# Mutating a minibinder against a DUF2835 protein

The target is a DUF2835 domain-containing protein from a Gammaproteobacteria bacterium.

Target sequence: MNSEFHFSLDIDREDYLRYYSGDAKSVQVRANQGLIVEFPASALKSHVTYSGIQGNFVIKFDENNKLLALDKY

Starting binder sequence: SARERLERMEAAAQAEGRRYIESRNAELAERGIEARVSPEPDMYLKEDGTLRLEFYLNHNGRRVLDATIEFDPDGRLTEFEEN

The predicted pose of the binder on its target:
Amino acid sequence: MNSEFHFSLDIDREDYLRYYSGDAKSVQVRANQGLIVEFPASALKSHVTYSGIQGNFVIKFDENNKLLALDKY
Amino acid sequence: SARERLERMEAAAQAEGRRYIESRNAELAERGIEARVSPEPDMYLKEDGTLRLEFYLNHNGRRVLDATIEFDPDGRLTEFEEN
Repeated sequence: MNSEFHFSLDIDREDYLRYYSGDAKSVQVRANQGLIVEFPASALKSHVTYSGIQGNFVIKFDENNKLLALDKY
Repeated sequence: SARERLERMEAAAQAEGRRYIESRNAELAERGIEARVSPEPDMYLKEDGTLRLEFYLNHNGRRVLDATIEFDPDGRLTEFEEN
């Protein structure tokens, strides 16, 4: 069974473009379980709208702690 | 399962962290220093799958980074740095 963590994001479009849209950017989030999780900002691209990124997310990792998915729910 | 493995890895890292904190605080007390390492480290799951613990010293009302410990996904210690 894969590890999964839940968190919320509220990033407006300007901040997304300024801090997360460039190459090799990372995101750190505090999951509901308390652990701080780091993942590549490129995983956010498919979730960007005109308003930026808002919503509740689940992030999933395999047994080697590699990113499998980042999904909005 | 990967979830159970991560939980065991976290538990092992926290146990190692408690040993570090106890040893460090005993050393500080022996030297008569009125600073103590906080009992709960900050824990990070990094992009490369390593688990990083950061330990903070409370000294004269200031919180400063005292040490960093990192473990790879197999639970092996890969970094230990004191400041």

Every structure and binding effect described here is a computed prediction, and none has been measured.

## The first strand and first helix

Q: Is the binder mutation L45->A worth synthesizing if I want tighter binding?

A: No, it is predicted to bind worse than the parent, meaning the best design so far. L45, in the binder's first strand, forms backbone hydrogen bonds with target I36 and E38 and rests against target L35, F61 and N65. With alanine, no reliable binding arrangement emerges, which suggests that the strand pairing needs leucine's hydrophobic packing for support. The parent keeps L45.

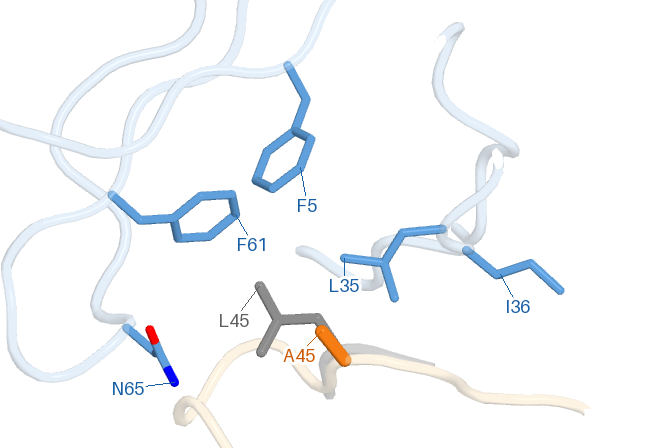
L45->A overlaid on the parent's pose, with the old side chain gray, the new one orange, and target F5, L35, I36, F61 and N65 blue. Each close-up shows one of several predicted models, with close polar atoms joined by dashes; the text goes by what most predictions agree on, which may be fewer bonds.

Q: My colleague thinks R3->Q binds more poorly than the parent. Is that true?

A: No, it is predicted to bind more strongly, and it becomes the parent. In the binder's first helix, R3 makes a backbone hydrogen bond with target M1, whereas Q3 bonds to the backbone of target E4. A shorter, neutral side chain that can still hydrogen bond may fit better beside the target's N-terminus.

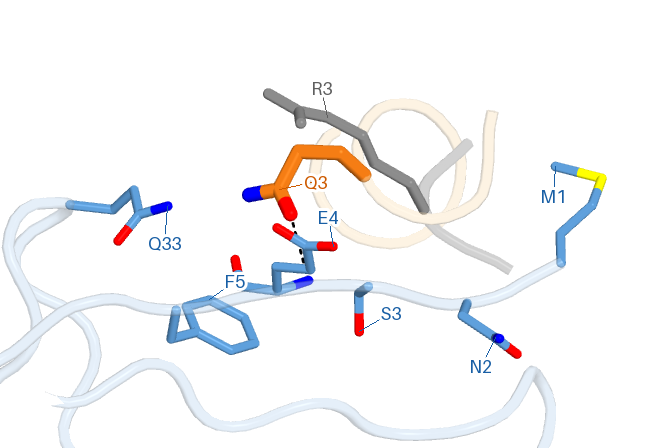
R3->Q beside target M1, N2, S3, E4 and F5.

Q: I'm planning to introduce G49->E. What happens to binding?

A: Predicted binding falls sharply, so glycine stays. The backbone of G49, in the binder's second strand, hydrogen bonds to target N65. The glutamate variant cannot be placed on the target with confidence. This spot may have little room for a side chain, or may need a backbone shape that glycine adopts most easily.

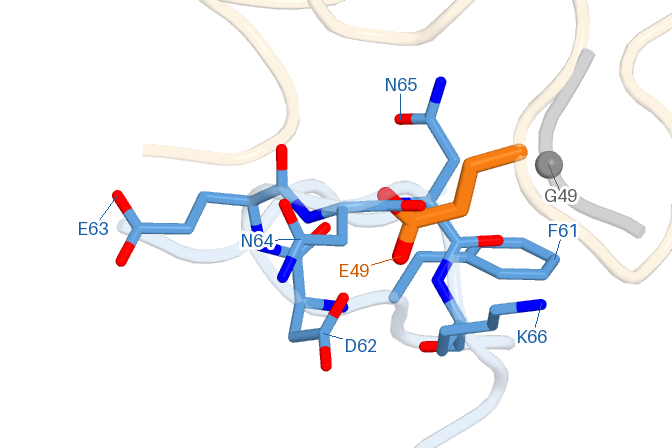
G49->E overlaid on the parent's pose, with target F61 through K66.

Q: Does L6->M strengthen or weaken the complex?

A: It strengthens the modelled complex and is carried forward. L6, in the binder's first helix, touches target F5, while M6 lies against target S3. Methionine is also hydrophobic but is unbranched and more flexible, which may help it settle along this target strand.

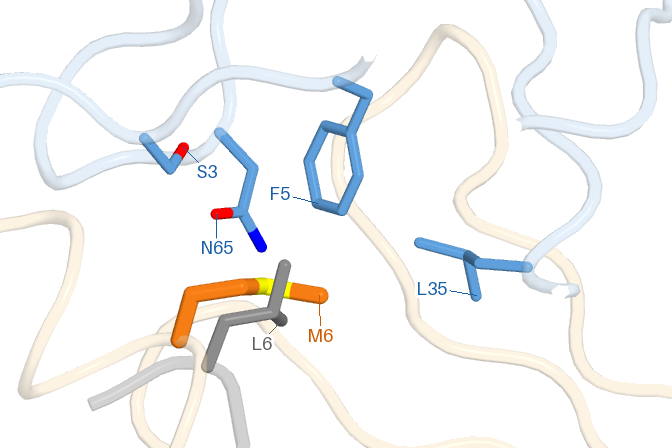
L6->M with target S3, F5, L35 and N65.

## The paired strand and its adjoining loop

Q: For tighter binding, should I make K46->H + E47->K?

A: No, the pair is expected to bind far worse and is dropped. Binder K46, in the first strand, only grazes target E38. Binder E47, in the following loop, hydrogen bonds to target S26, bonds through its backbone to target E38, and lies against target E38, F39 and P40.

Lysine looks attractive because it would remove the like-charge pairing with target E38, yet the variant has no dependable docking position. Losing the glutamate's contacts may outweigh any charge benefit, although this round cannot separate the two mutations.

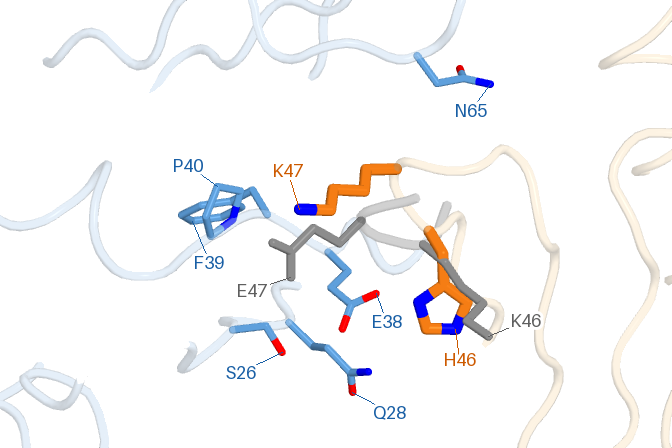
K46->H + E47->K near target S26, Q28, E38, F39 and P40.

Q: Is my colleague justified in thinking that L45->Y + E47->M binds less well than the parent?

A: Yes, predicted binding is much poorer, and neither mutation is kept. The pair replaces both the binder leucine that meets target L35, F61 and N65 and the binder glutamate that bonds to target S26. No convincing complex results. Tyrosine may be too bulky, and methionine cannot reproduce glutamate's hydrogen bonding, but either or both could be responsible.

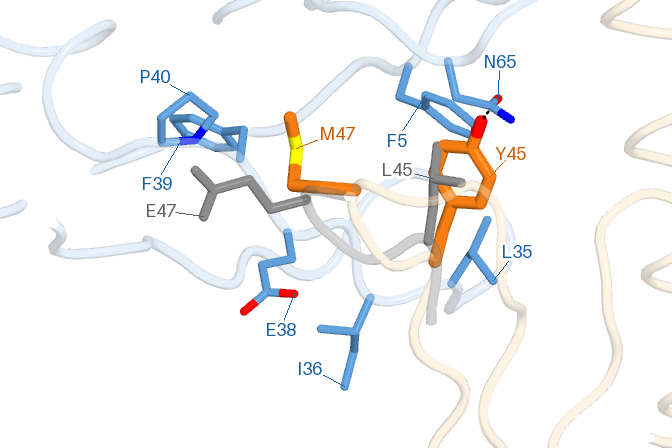
L45->Y + E47->M with target L35, I36, E38, F39, P40 and N65.

Q: If I introduce Y44->M, how does binding respond?

A: Predicted binding stays about the same, and the parent retains Y44. Both side chains reach from the binder's first strand to target Q28 and I36. That contact apparently needs neither the aromatic ring nor its hydroxyl group.

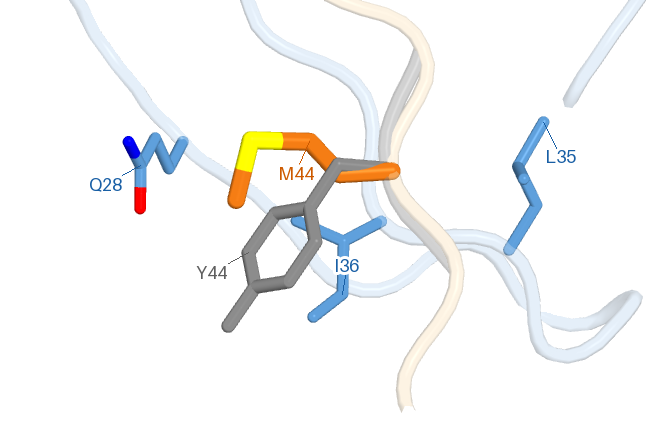
Y44->M beside target Q28, L35 and I36.

## The start of the first helix

Q: Is the complex stronger or weaker with A2->R?

A: It is predicted to be far weaker, so alanine remains. Binder A2 shares a backbone hydrogen bond with target M1 and nestles against target N2 and E63. Arginine might be expected to pair with that glutamate, but the variant's placement becomes uncertain. A long side chain probably does not fit where alanine's methyl group sits.

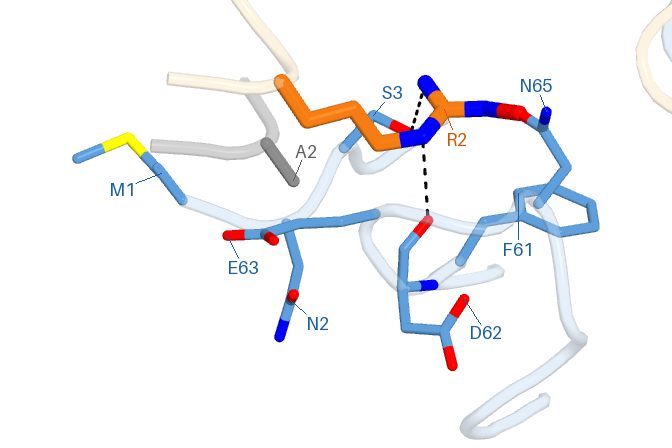
A2->R with target M1, N2, S3, D62 and E63.

Q: Would M6->P be worth making to tighten binding?

A: No, computed binding is far worse, and M6 stays. Methionine touches target S3 in the parent, while the proline variant yields no trustworthy complex. Proline lacks a backbone amide hydrogen and tends to distort helices, so it may displace the whole binder segment that meets the target's N-terminus.

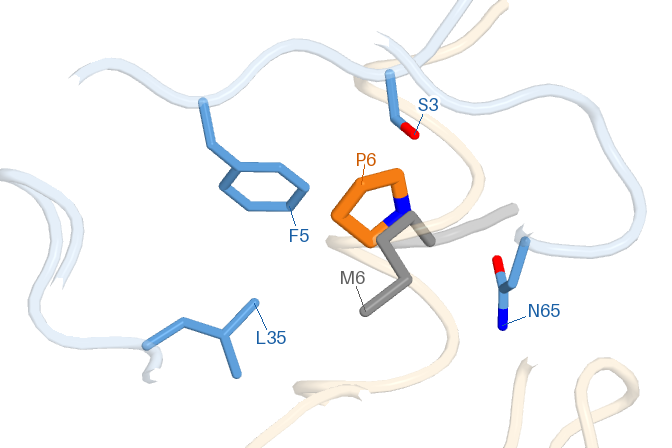
M6->P overlaid on the parent's pose, with target S3, F5, L35 and N65.

## The strands and surrounding loops

Q: A colleague expects M43->F to bind more poorly than the parent. Do you agree?

A: Yes, the prediction is weaker binding, and the parent is unchanged. At this position in the binder's first strand, both residues touch target L35 and form a backbone hydrogen bond with target I36. With phenylalanine, binder L45 loses its own contact with target L35. The rigid ring may disturb local packing, though that lost contact need not be the cause.

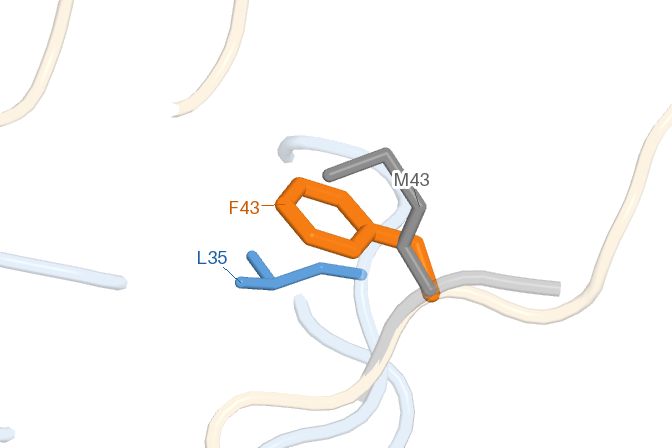
M43->F next to target L35.

Q: What should I expect from introducing G49->A?

A: Predicted binding decreases, and glycine is kept. Binder A49 preserves the backbone hydrogen bond to target N65 and adds packing against it, while binder K46 gains contact with target E38. The added contacts do not explain the decline. Together with the glutamate result, it suggests that even a small side chain crowds this position or strains its backbone.

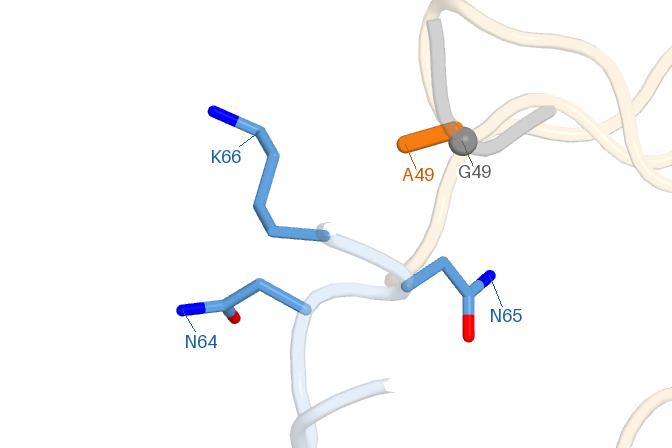
G49->A beside target N64, N65 and K66.

Q: Does G75->A tighten or loosen the complex?

A: It tightens the modelled complex and joins the parent. Neither residue at this binder loop position makes a lasting contact with the target. Elsewhere, binder A2 gains contact with target D62 and binder P73 with target N65, while binder M43 stops touching target L35. The benefit seems indirect, perhaps because alanine stiffens the loop that carries P73.

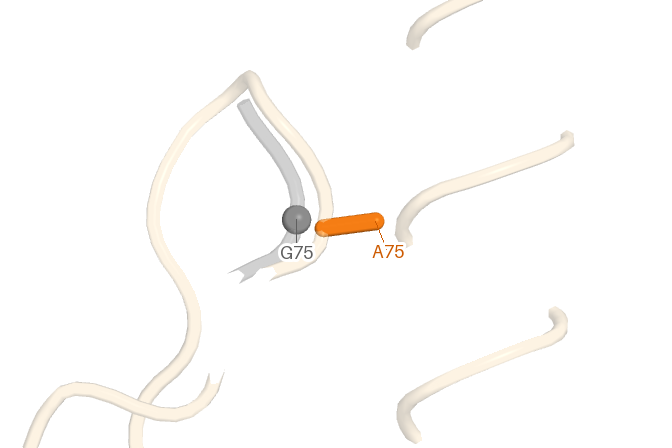
G75->A, with no target residue close enough to be drawn.

Q: Is D48->Y a good candidate to synthesize for higher affinity?

A: No, its predicted affinity is far lower, so D48 remains. This binder loop residue has no consistent target contact, yet the tyrosine variant finds no well-defined position on the target. Direct contacts do not explain this. Aspartate often stabilizes turns, and here it may shape the loop that presents binder E47 and G49.

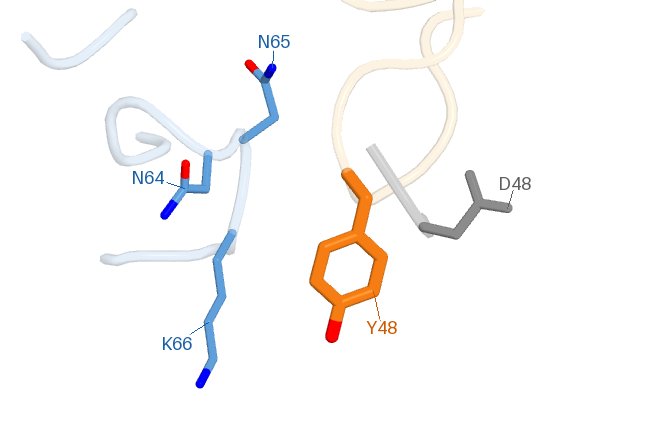
D48->Y near target N64, N65 and K66.

Q: Does L45->V bind more poorly than the parent, as my colleague believes?

A: Yes, it is predicted to bind far more poorly, and leucine stays. Binder L45 sits against target L35, F61 and N65, whereas valine gives no credible bound structure. Valine is hydrophobic and favors strands, but it is shorter and branches next to the backbone. Since alanine also loses ground, leucine's particular reach and shape appear to matter.

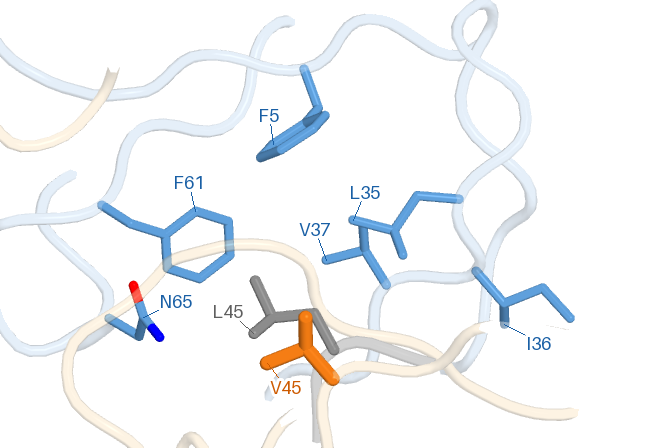
L45->V overlaid on the parent's pose, with target F5, L35, I36, V37, F61 and N65.

## The helix and strands, at and beyond the contact surface

Q: I'd like to try Q3->Y. What does that do to binding?

A: Computed binding drops steeply, and glutamine is retained. In the current parent, binder Q3 makes a backbone hydrogen bond with target M1. Tyrosine could in principle make the same bond, but its complex cannot be modelled reliably. Both arginine and glutamine allow docking, so a bulky, rigid ring may be the difficulty.

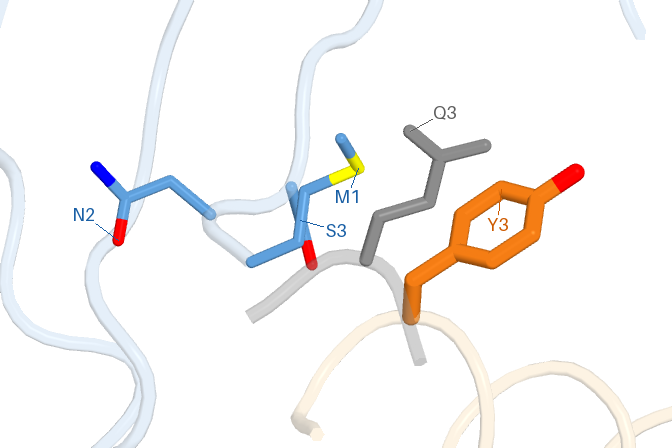
Q3->Y beside target M1, N2 and S3.

Q: Does Y44->M + I69->M strengthen or weaken the interaction?

A: The pair strengthens the predicted interaction, and both mutations are carried forward. Binder M44 touches target Q28 and I36, as tyrosine does. Position 69, in the binder's third strand, has no persistent target contact before or after. Binder L45 loses contact with target L35, so that contact appears dispensable.

These contacts do not account for the gain. Y44->M alone makes little difference on an earlier parent, which hints at internal repacking by M69 or a joint effect, but I69->M is not tested alone.

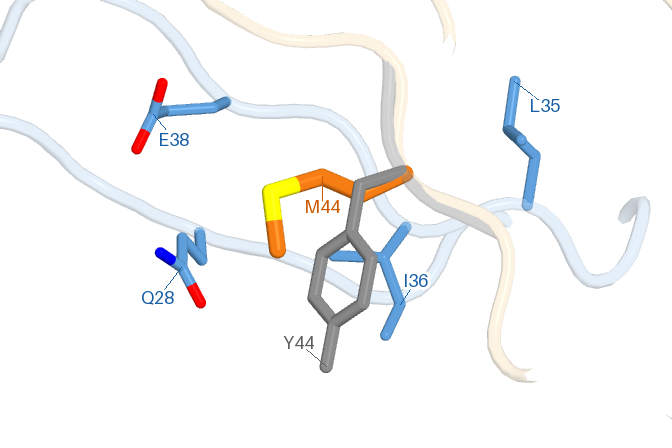
Y44->M with target Q28, L35, I36 and E38.

Q: If tighter binding is the goal, is R19->A worth synthesizing?

A: Probably not, as predicted binding looks unchanged, and the parent keeps R19. This position lies farther along the binder's first helix, where neither arginine nor alanine steadily engages the target. Its positive charge seems to contribute little.

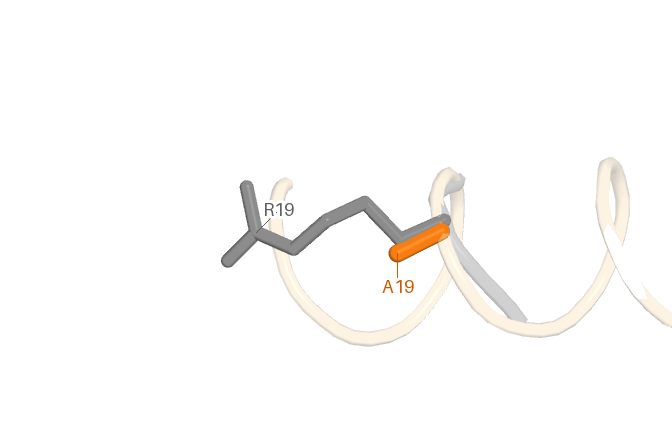
R19->A, with no target residue near enough to show.

Q: My colleague suspects that S23->A binds more weakly than the parent. Is that so?

A: No, predicted binding is comparable, and S23 stays. Neither residue at this site in the binder's first helix maintains contact with the target. Alanine generally favors helices more than serine does, but that brings no evident benefit here.

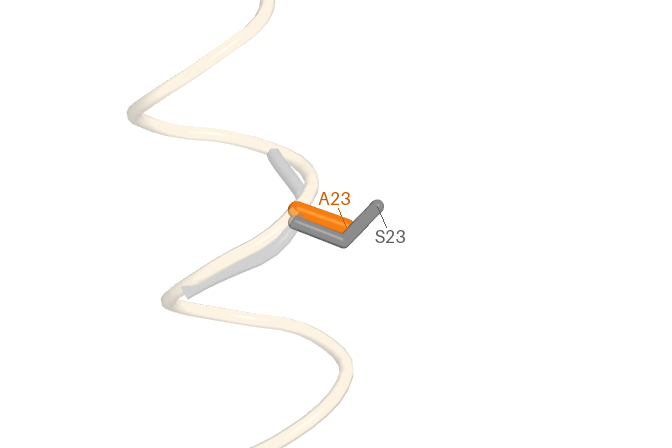
S23->A, with no target residue within drawing range.

## The whole interface

The best design carries R3->Q + L6->M + Y44->M + I69->M + G75->A. It is predicted to bind far better than the starting design, with a confidently modelled interface.

Its sequence is: SAQERMERMEAAAQAEGRRYIESRNAELAERGIEARVSPEPDMMLKEDGTLRLEFYLNHNGRRVLDATMEFDPDARLTEFEEN

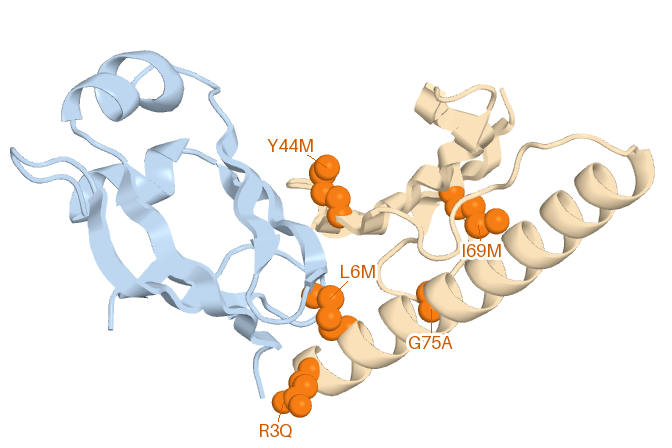
The final complex, with the target pale blue, the binder pale orange, and side chains that differ from the start as orange spheres.

The predictions favor a binder strand that pairs with the target's backbone, with binder M43 bonding to target I36 and binder L45 to target I36 and E38. Leucine is preferred at binder position 45, where it reaches target F61 and N65. Flexible methionine suits position 43 better than phenylalanine, while position 44 accepts methionine or tyrosine against target Q28 and I36.

Just beyond that strand, they favor keeping binder E47, D48 and G49. E47 bonds to target S26 and lies along target E38 to P40 despite the nearby like charge, although it is only ever replaced alongside another residue. D48 may support the loop, and G49 offers its backbone to target N65.

At the target's N-terminus, the favored binder helix has a small residue at position 2, neutral polar glutamine at 3, and flexible hydrophobic methionine at 6, which touches target S3 and F5 in the final model. Away from direct contact, binder A75 is favored, as is M69 in combination with M44.

The predictions argue against shortening binder L45, adding a side chain at 49, or placing arginine at 2, proline at 6, or an aromatic ring at 3, 43 or 48.